A phenylalanine, the only one in the chain, sat among leucines, isoleucines and valines on the face of V-type ATP synthase subunit F, from Thermoprotei, that this minibinder covered. Every structure and binding effect described here is a computational prediction, not a measurement.

Target sequence: MCELSIAAIGSSRLVESFSIIGARTVIVDDPKSEEGLAKVMEAIANYKTVIIEEEIYSNVKEKLESVLSGMRYPPLIVVVPDLKNRGTSRLKDLHELLSVAVGVRLKWPR

Starting binder: SPIARIRRRLEKALKRARSKEAVLRVLRRFFAEVFAELRRRRRKSGRPTRELEDESSDLLVFMAEVVLAVYRQ

Modelled complex:
């Protein structure tokens, strides 16, 4: 079993899906708040990979990059788009794929 | 590209899965492949990588959507 050192930080429920690969998931209610910055800084100090939703990343980017540049072994940063902007365009395709392959009735999280 | 190949292989594997557990096992495997590719890219570039609109971000979101769809059953 791989002990993955992954944190996933976001404001949407999609972030919780990363728990399947062992990620510590962190929900930030207000991406513009000091809470978001604090959660990100805690994650980069404690995890080897940090997944961050786009809106949170954009609000902390300058501070984050400054801190990362000073780290000896910075984590891998992976920025993912907010589902609100993308997920609905794929809903039909995903439902069709899964319904054919496994017989699972797809329900979109939003 | 390596990410495009991963995506095609993932879609083929998902079509062959016959249970919720098989789908989740496929997803865990392919998450690991995507992260390995991202680490390889960072090693070559020498910087943390942010890829908001590239195909790797799109693939990660797709995989997360599959997980949510499965767990909402």
């Amino acid at each position: 079993m791989c002990e993955l050192s992954i944190a996933a930080i976001g404001s949407s429920r999609l972030v919780e899906s990363f728990s399947i690969i062992g990620a510590r998931t962190v929900i930030v209610d207000d991406p513009k708040s000091e809470e978001g910055l604090a959660k990100v800084m805690e994650a980069i100090a404690n995890y080897k990979t940090v997944i961050i939703e786009e809106e949170i990343y954009s609000n902390v980017k300058e501070k984050l990059e400054s801190v990362l540049s000073g780290m000896r072994y910075p984590p891998l940063i992976v920025v993912v788009p907010d589902l609100k902007n993308r997920g609905t365009s794929r809903l039909k395709d995903l439902h069709e794929l899964l319904s054919v392959a496994v017989g699972v009735r797809l329900k979109w999280p939003r | 590209s390596p990410i495009a190949r991963i995506r095609r292989r993932l879609e083929k594997a998902l079509k062959r899965a016959r249970s919720k557990e098989a789908v989740l096992r496929v997803l865990r495997r392919f998450f690991a492949e995507v992260f390995a590719e991202l680490r390889r890219r960072r090693r070559k570039s020498g910087r943390p990588t942010r890829e908001l609109e590239d195909e790797s971000s799109d693939l990660l979101v797709f995989m997360a959507e599959v997980v949510l769809a499965v767990y909402r059953q």

The binder had three helices. Helix 2 lay across the target's F18, I20 and I21 and the strand residues L76 and V78. Helix 3 reached target L14, S17, L83, L94 and L98, while helix 1 touched L97. Each variant was made from the working design, the best so far, and compared with it.

R42→M, in binder helix 2, was predicted to be harmless but no improvement, so it was not kept. Arginine had hydrogen-bonded to the backbone of target P74 and P75 and leaned on L76. Methionine retained only the L76 contact, which suggests that those hydrogen bonds were dispensable.

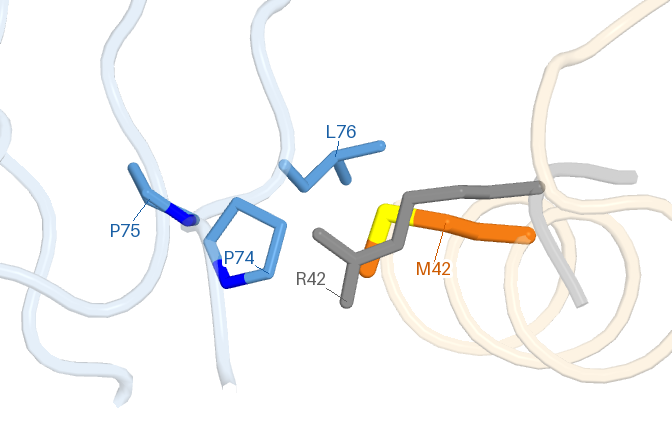
R42→M beside target P74, P75 and L76, with the old side chain gray, the new one orange and target residues blue. Throughout, dashed lines are the polar contacts of just the one model drawn; the discussion ignores those that don't recur across predictions.

F35→K, also in helix 2, was disfavored by the calculation. The phenylalanine had nestled among target I6, I21, I51 and V78, and the lysine variant could not be placed reliably. Burying a charge among these hydrocarbon side chains was probably too costly.

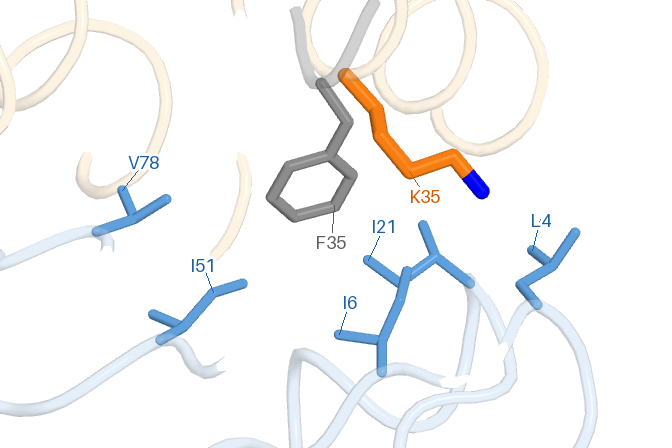
F35→K with target L4, I6, I21, I51 and V78.

Combining L60→Y, F62→V, V66→M and L68→W in helix 3 was predicted to diminish binding. L60 had grazed target V78 and V80, F62 had rested on L94, V66 on L94 and L98, and L68 on S17. The new side chains may have spoiled the fit of this helix, but the variant's position was uncertain and no single mutation could be blamed.

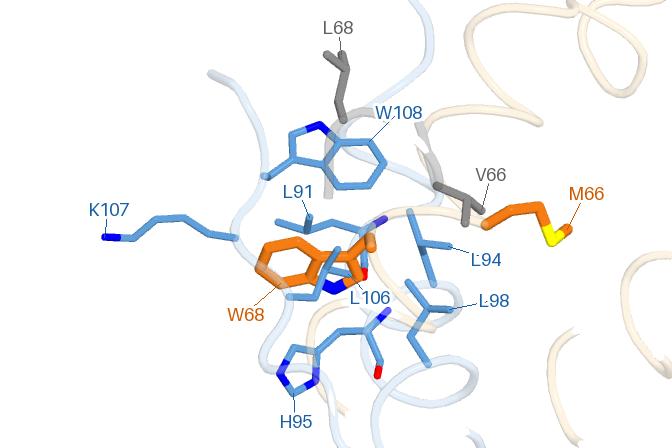
L68→W and V66→M, overlaid on the earlier pose, near target L94, H95, L98 and W108.

E53→T left predicted affinity about the same and was set aside. Neither side chain at this helix 3 position held a steady contact with the target. Farther along, binder L68 and R72 picked up target E16, without evident benefit.

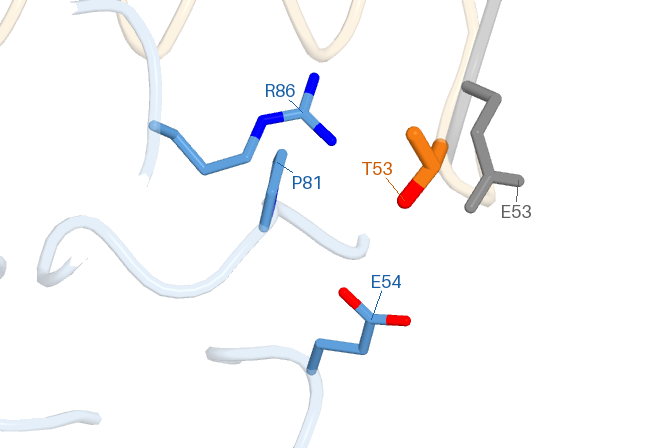
E53→T with target E54, P81 and R86.

With A17→K, R18→L, R28→K and A69→K together, predicted affinity decreased sharply. The loop residues A17 and R18 had only brushed target A101 and V102, and A69 had been similarly loose near L98, L106 and K107. R28, in helix 2, had lain against target I20 and hydrogen-bonded to its backbone. Losing that grip might have mattered, though no dependable model of the complex emerged to show it.

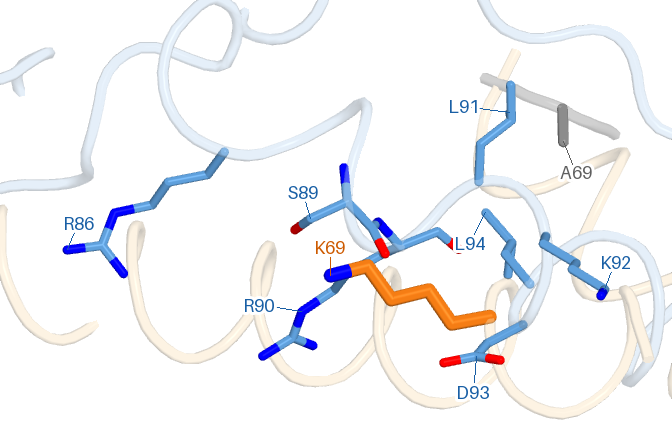
A69→K, overlaid on the earlier pose, with target R86 and S89 through L94.

The calculation was indifferent to R18→Q, and the arginine stayed. Glutamine skimmed target V102 much as arginine had skimmed A101 and V102, so this loop position apparently did not need its charge.

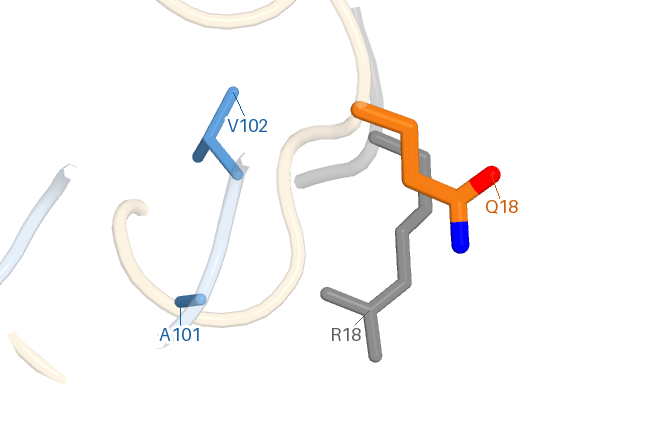
R18→Q next to target A101 and V102.

L52→V, in helix 3, was likewise predicted to be harmless and went no further. The shorter side chain gave up a marginal contact with target V79. Binder L68 and R72 again engaged target E16, again with no gain.

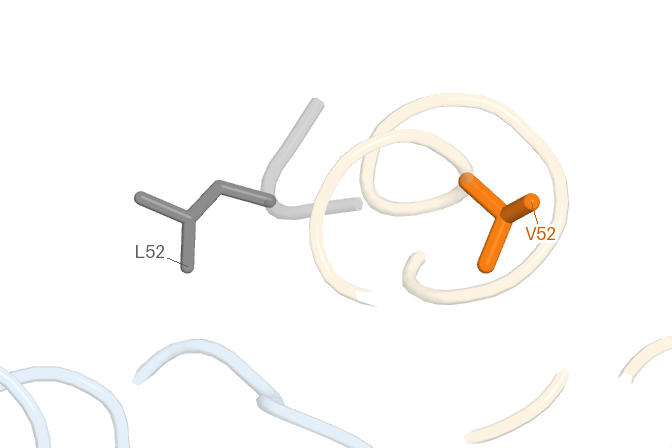
L52→V, with the old binder overlaid on the new pose and no target residue near enough to draw.

A69→E, late in helix 3, was predicted to boost binding and entered the working design. Where alanine had hardly reached the target, glutamate lay against L94 and W108 and hydrogen-bonded to H95. Binder Q73 also settled onto W108, while L24 let go of target I20. The likely advantage was reach, with a hydrocarbon stem for packing and a polar tip for the histidine.

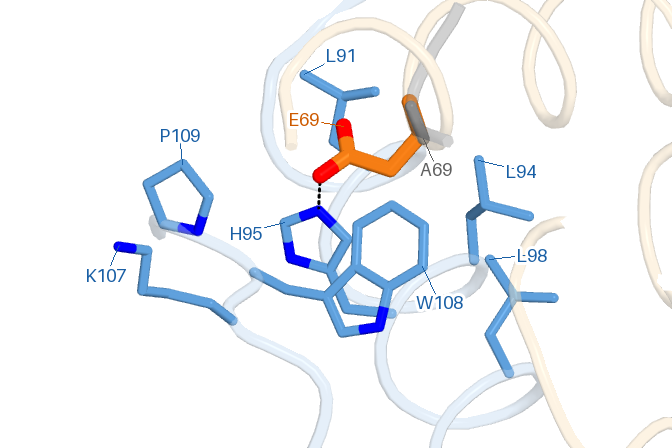
A69→E among target L94, H95, L98 and W108.

The variant carrying F35→Y, L38→N, L68→I and Y71→W was strongly disfavored. The binder shifted. Position 35 left target I21, I51 and V78 for K48 and L76, and position 38 lost V78 while keeping L76. In helix 3, I68 moved from target S17 to L14 and L83, and W71 added S17 to its I20 contact. Binder F31 lost target F18 and I20. Polar groups at 35 and 38 plausibly dislodged helix 2 from its greasy bed, although neither was tested alone.

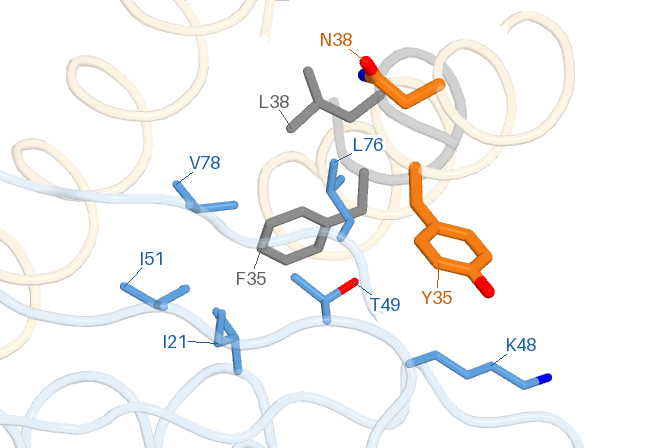
F35→Y and L38→N with target I21, K48, I51, L76 and V78.

A17→L, R18→D, R42→F and L60→Y were jointly predicted to be very harmful. The loop pair had made only glancing contacts around target V102, R42 had held the P74 and P75 backbone and L76, and L60 by now rested on V80. The new binding mode was unresolved. Tyrosine at 60 had also appeared in an earlier disfavored variant, hinting at crowding without establishing it.

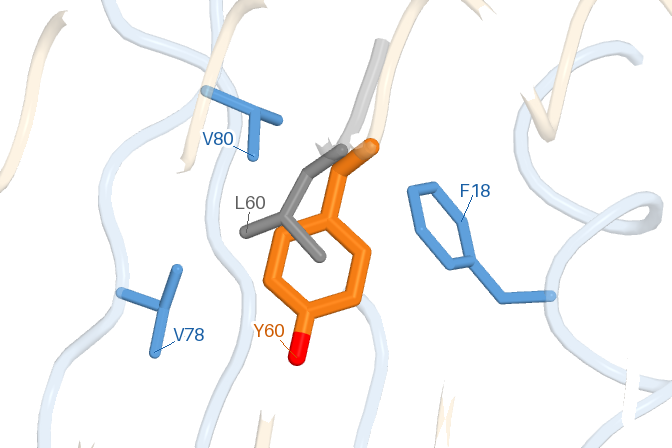
L60→Y near target F18, V78 and V80.

Predicted affinity fell with R28→I, F35→N, R39→E and Q73→A. In a displaced pose, I28 touched target I21 in place of I20 and its backbone. N35 abandoned I21, I51 and V78 for L4, I6 and a hydrogen bond to the S5 backbone. E39 traded hydrogen bonds to T49 and the K48 backbone, and packing on L76, for a salt bridge with K48. At the binder's end, A73 lost target K107 and W108. The new polar contacts apparently could not make up for what was surrendered.

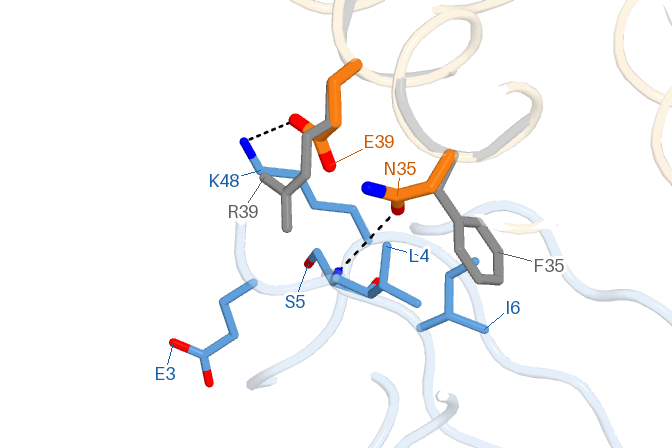
F35→N and R39→E by target L4, S5, I6 and K48, with the old binder overlaid on the new pose.

E65→L, in helix 3, was predicted to diminish binding. In this working design the glutamate lay against target L83 and R90 and formed a salt bridge with R90. Leucine still touched R90 but had neither the bridge nor the L83 contact, and binder F31 slipped off target I20. Those losses probably outweighed small packing gains elsewhere.

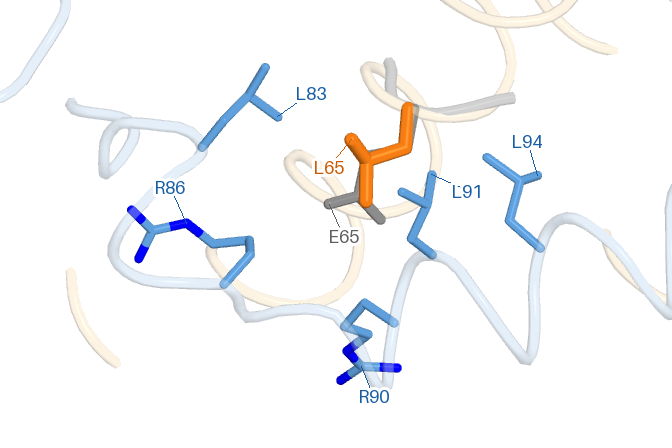
E65→L with target L83, R86, R90 and L94.

S57→G, earlier in that helix, was favored by the calculation and carried forward. Serine had grazed target V79 and P81, and glycine did little more, adding a light touch on V80. Elsewhere, binder L14 gained target L97, the A64 backbone hydrogen-bonded to S17, and E69 gained L98, while L68 left S17 and Q73 left W108. Removing the side chain may have let the helix settle closer, though the local contacts alone did not explain the gain.

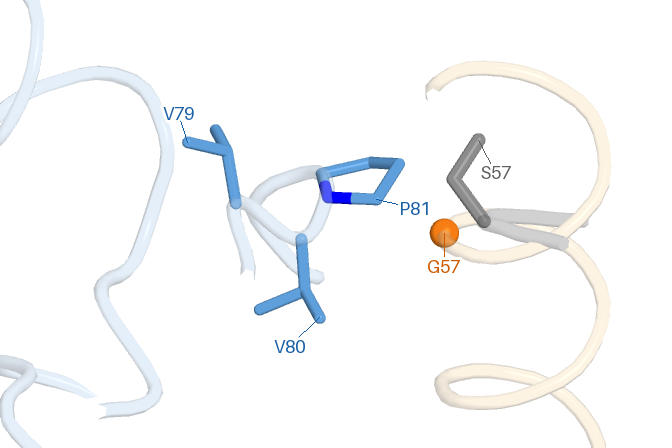
S57→G alongside target V79, V80 and P81.

E65→A brought a large decrease in predicted affinity. The glutamate now rested on target L83, without the R90 bridge, and alanine merely brushed L14 and L94. The binder moved, and its R39 lost target L76 and the K48 backbone. Position 65 seemed to need enough length to reach L83.

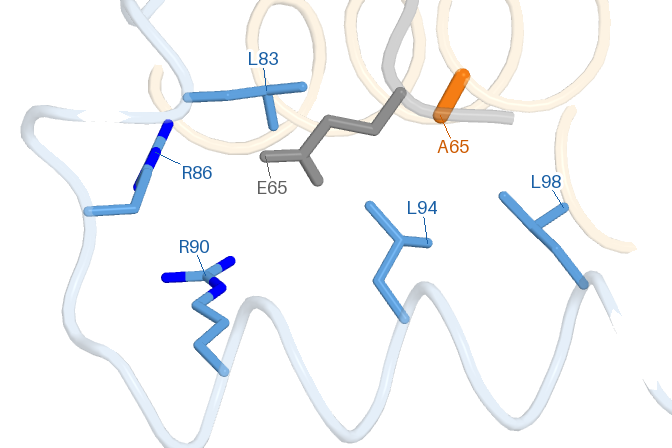
E65→A with target L83, R90, L94 and L98.

L24→A, R28→E, E65→W and Y71→L together were predicted to diminish binding severely. Binder L24, R28 and Y71 had all bordered target I20, with R28 also bonding to its backbone and touching I21, while E65 had covered L83. Glutamate cannot donate arginine's hydrogen bond, and tryptophan may have been too bulky, but with no trustworthy pose these remained guesses.

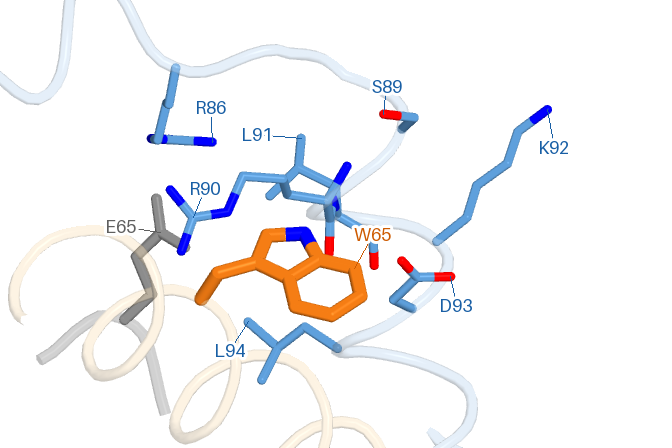
E65→W, overlaid on the earlier pose, near target R86, R90, L91 and L94.

The set K15→R, F31→M, F35→L and E65→L was predicted to be helpful and became the working design. In helix 1, position 15 stayed peripheral to target L97 and V100. M31 kept F18, I20 and I21, whereas L35 retained only V78 from the old pocket. L65 lay against both L14 and L83. Binder L60 gained target F18, V61 gained V80, and D58 formed a salt bridge with R90.

Smaller hydrophobic residues in helix 2 may have allowed helix 3 to pack more snugly. E65→L had been disfavored alone, before G57 arrived, so its effect probably depended on its surroundings, and no one mutation could take the credit.

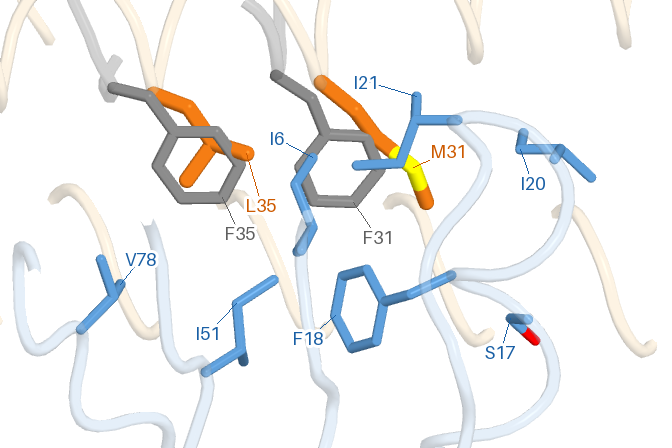
F35→L and F31→M with target F18, I20, I21, I51 and V78.

D58→N, in helix 3, made no clear difference to predicted binding and was not adopted. Aspartate had formed salt bridges with target R86 and R90, whereas asparagine only skimmed P81 and R90. The bridges may have been worth little once the cost of shedding water was paid.

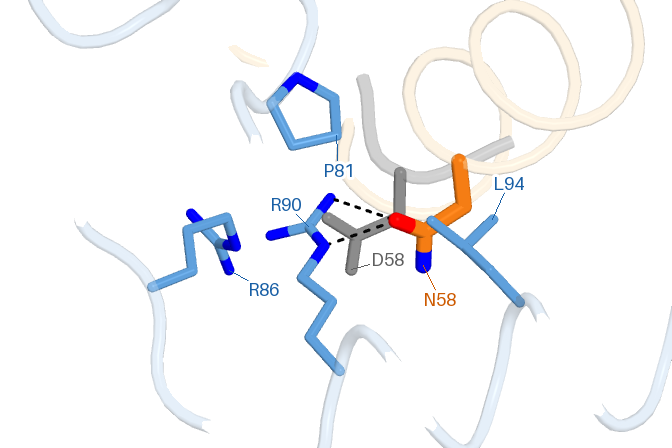
D58→N with target P81, R86, R90 and L94.

D54→R, a turn earlier, was predicted to be neutral and was also dropped. Aspartate had no steady target partner, and arginine brought a like charge near target R90. Binder F62 gained L98 as E69 lost it, and R39 lost L76. Solvent may have softened the expected repulsion.

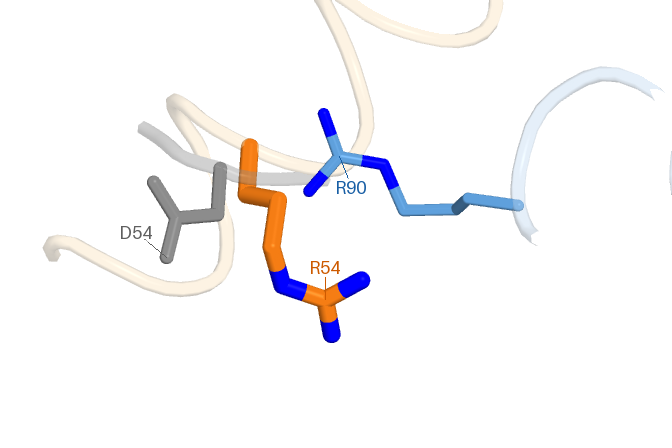
D54→R near target R90.

The best design overall carried K15→R, F31→M, F35→L, S57→G, E65→L and A69→E. It was confidently placed, and predicted to bind far better than the starting binder.

Final binder: SPIARIRRRLEKALRRARSKEAVLRVLRRFMAEVLAELRRRRRKSGRPTRELEDESGDLLVFMALVVLEVYRQ

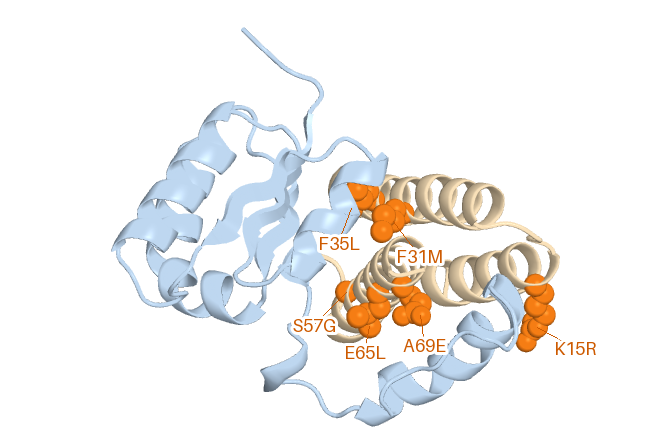
The final complex, with the target pale blue, the binder pale orange and side chains changed from the start shown as orange spheres.

The predictions favor a largely hydrophobic footprint from helices 2 and 3. Binder positions 31, 35 and 38 suit nonpolar side chains over target F18, I20, I21 and V78, and these need not be aromatic. Positions 60 to 68 supply mostly aliphatic packing against target L14, F18, V80, L83, L94 and L98. Glycine is favored at 57 and glutamate at 69, which finally rested on L98. Position 65 appears to need a medium-length side chain that reaches L83, with leucine favored only in combination.

At the rim, R28 and R39 hydrogen-bond to the target's I20 backbone and T49 and seem worth keeping, though neither was changed alone. The polar contacts of binder 42 and 58 appear optional. The calculations argue against charge at 35 and alanine at 65, and, less firmly, against other polar residues at 35 or 38 and added aromatic bulk at 60 or 65.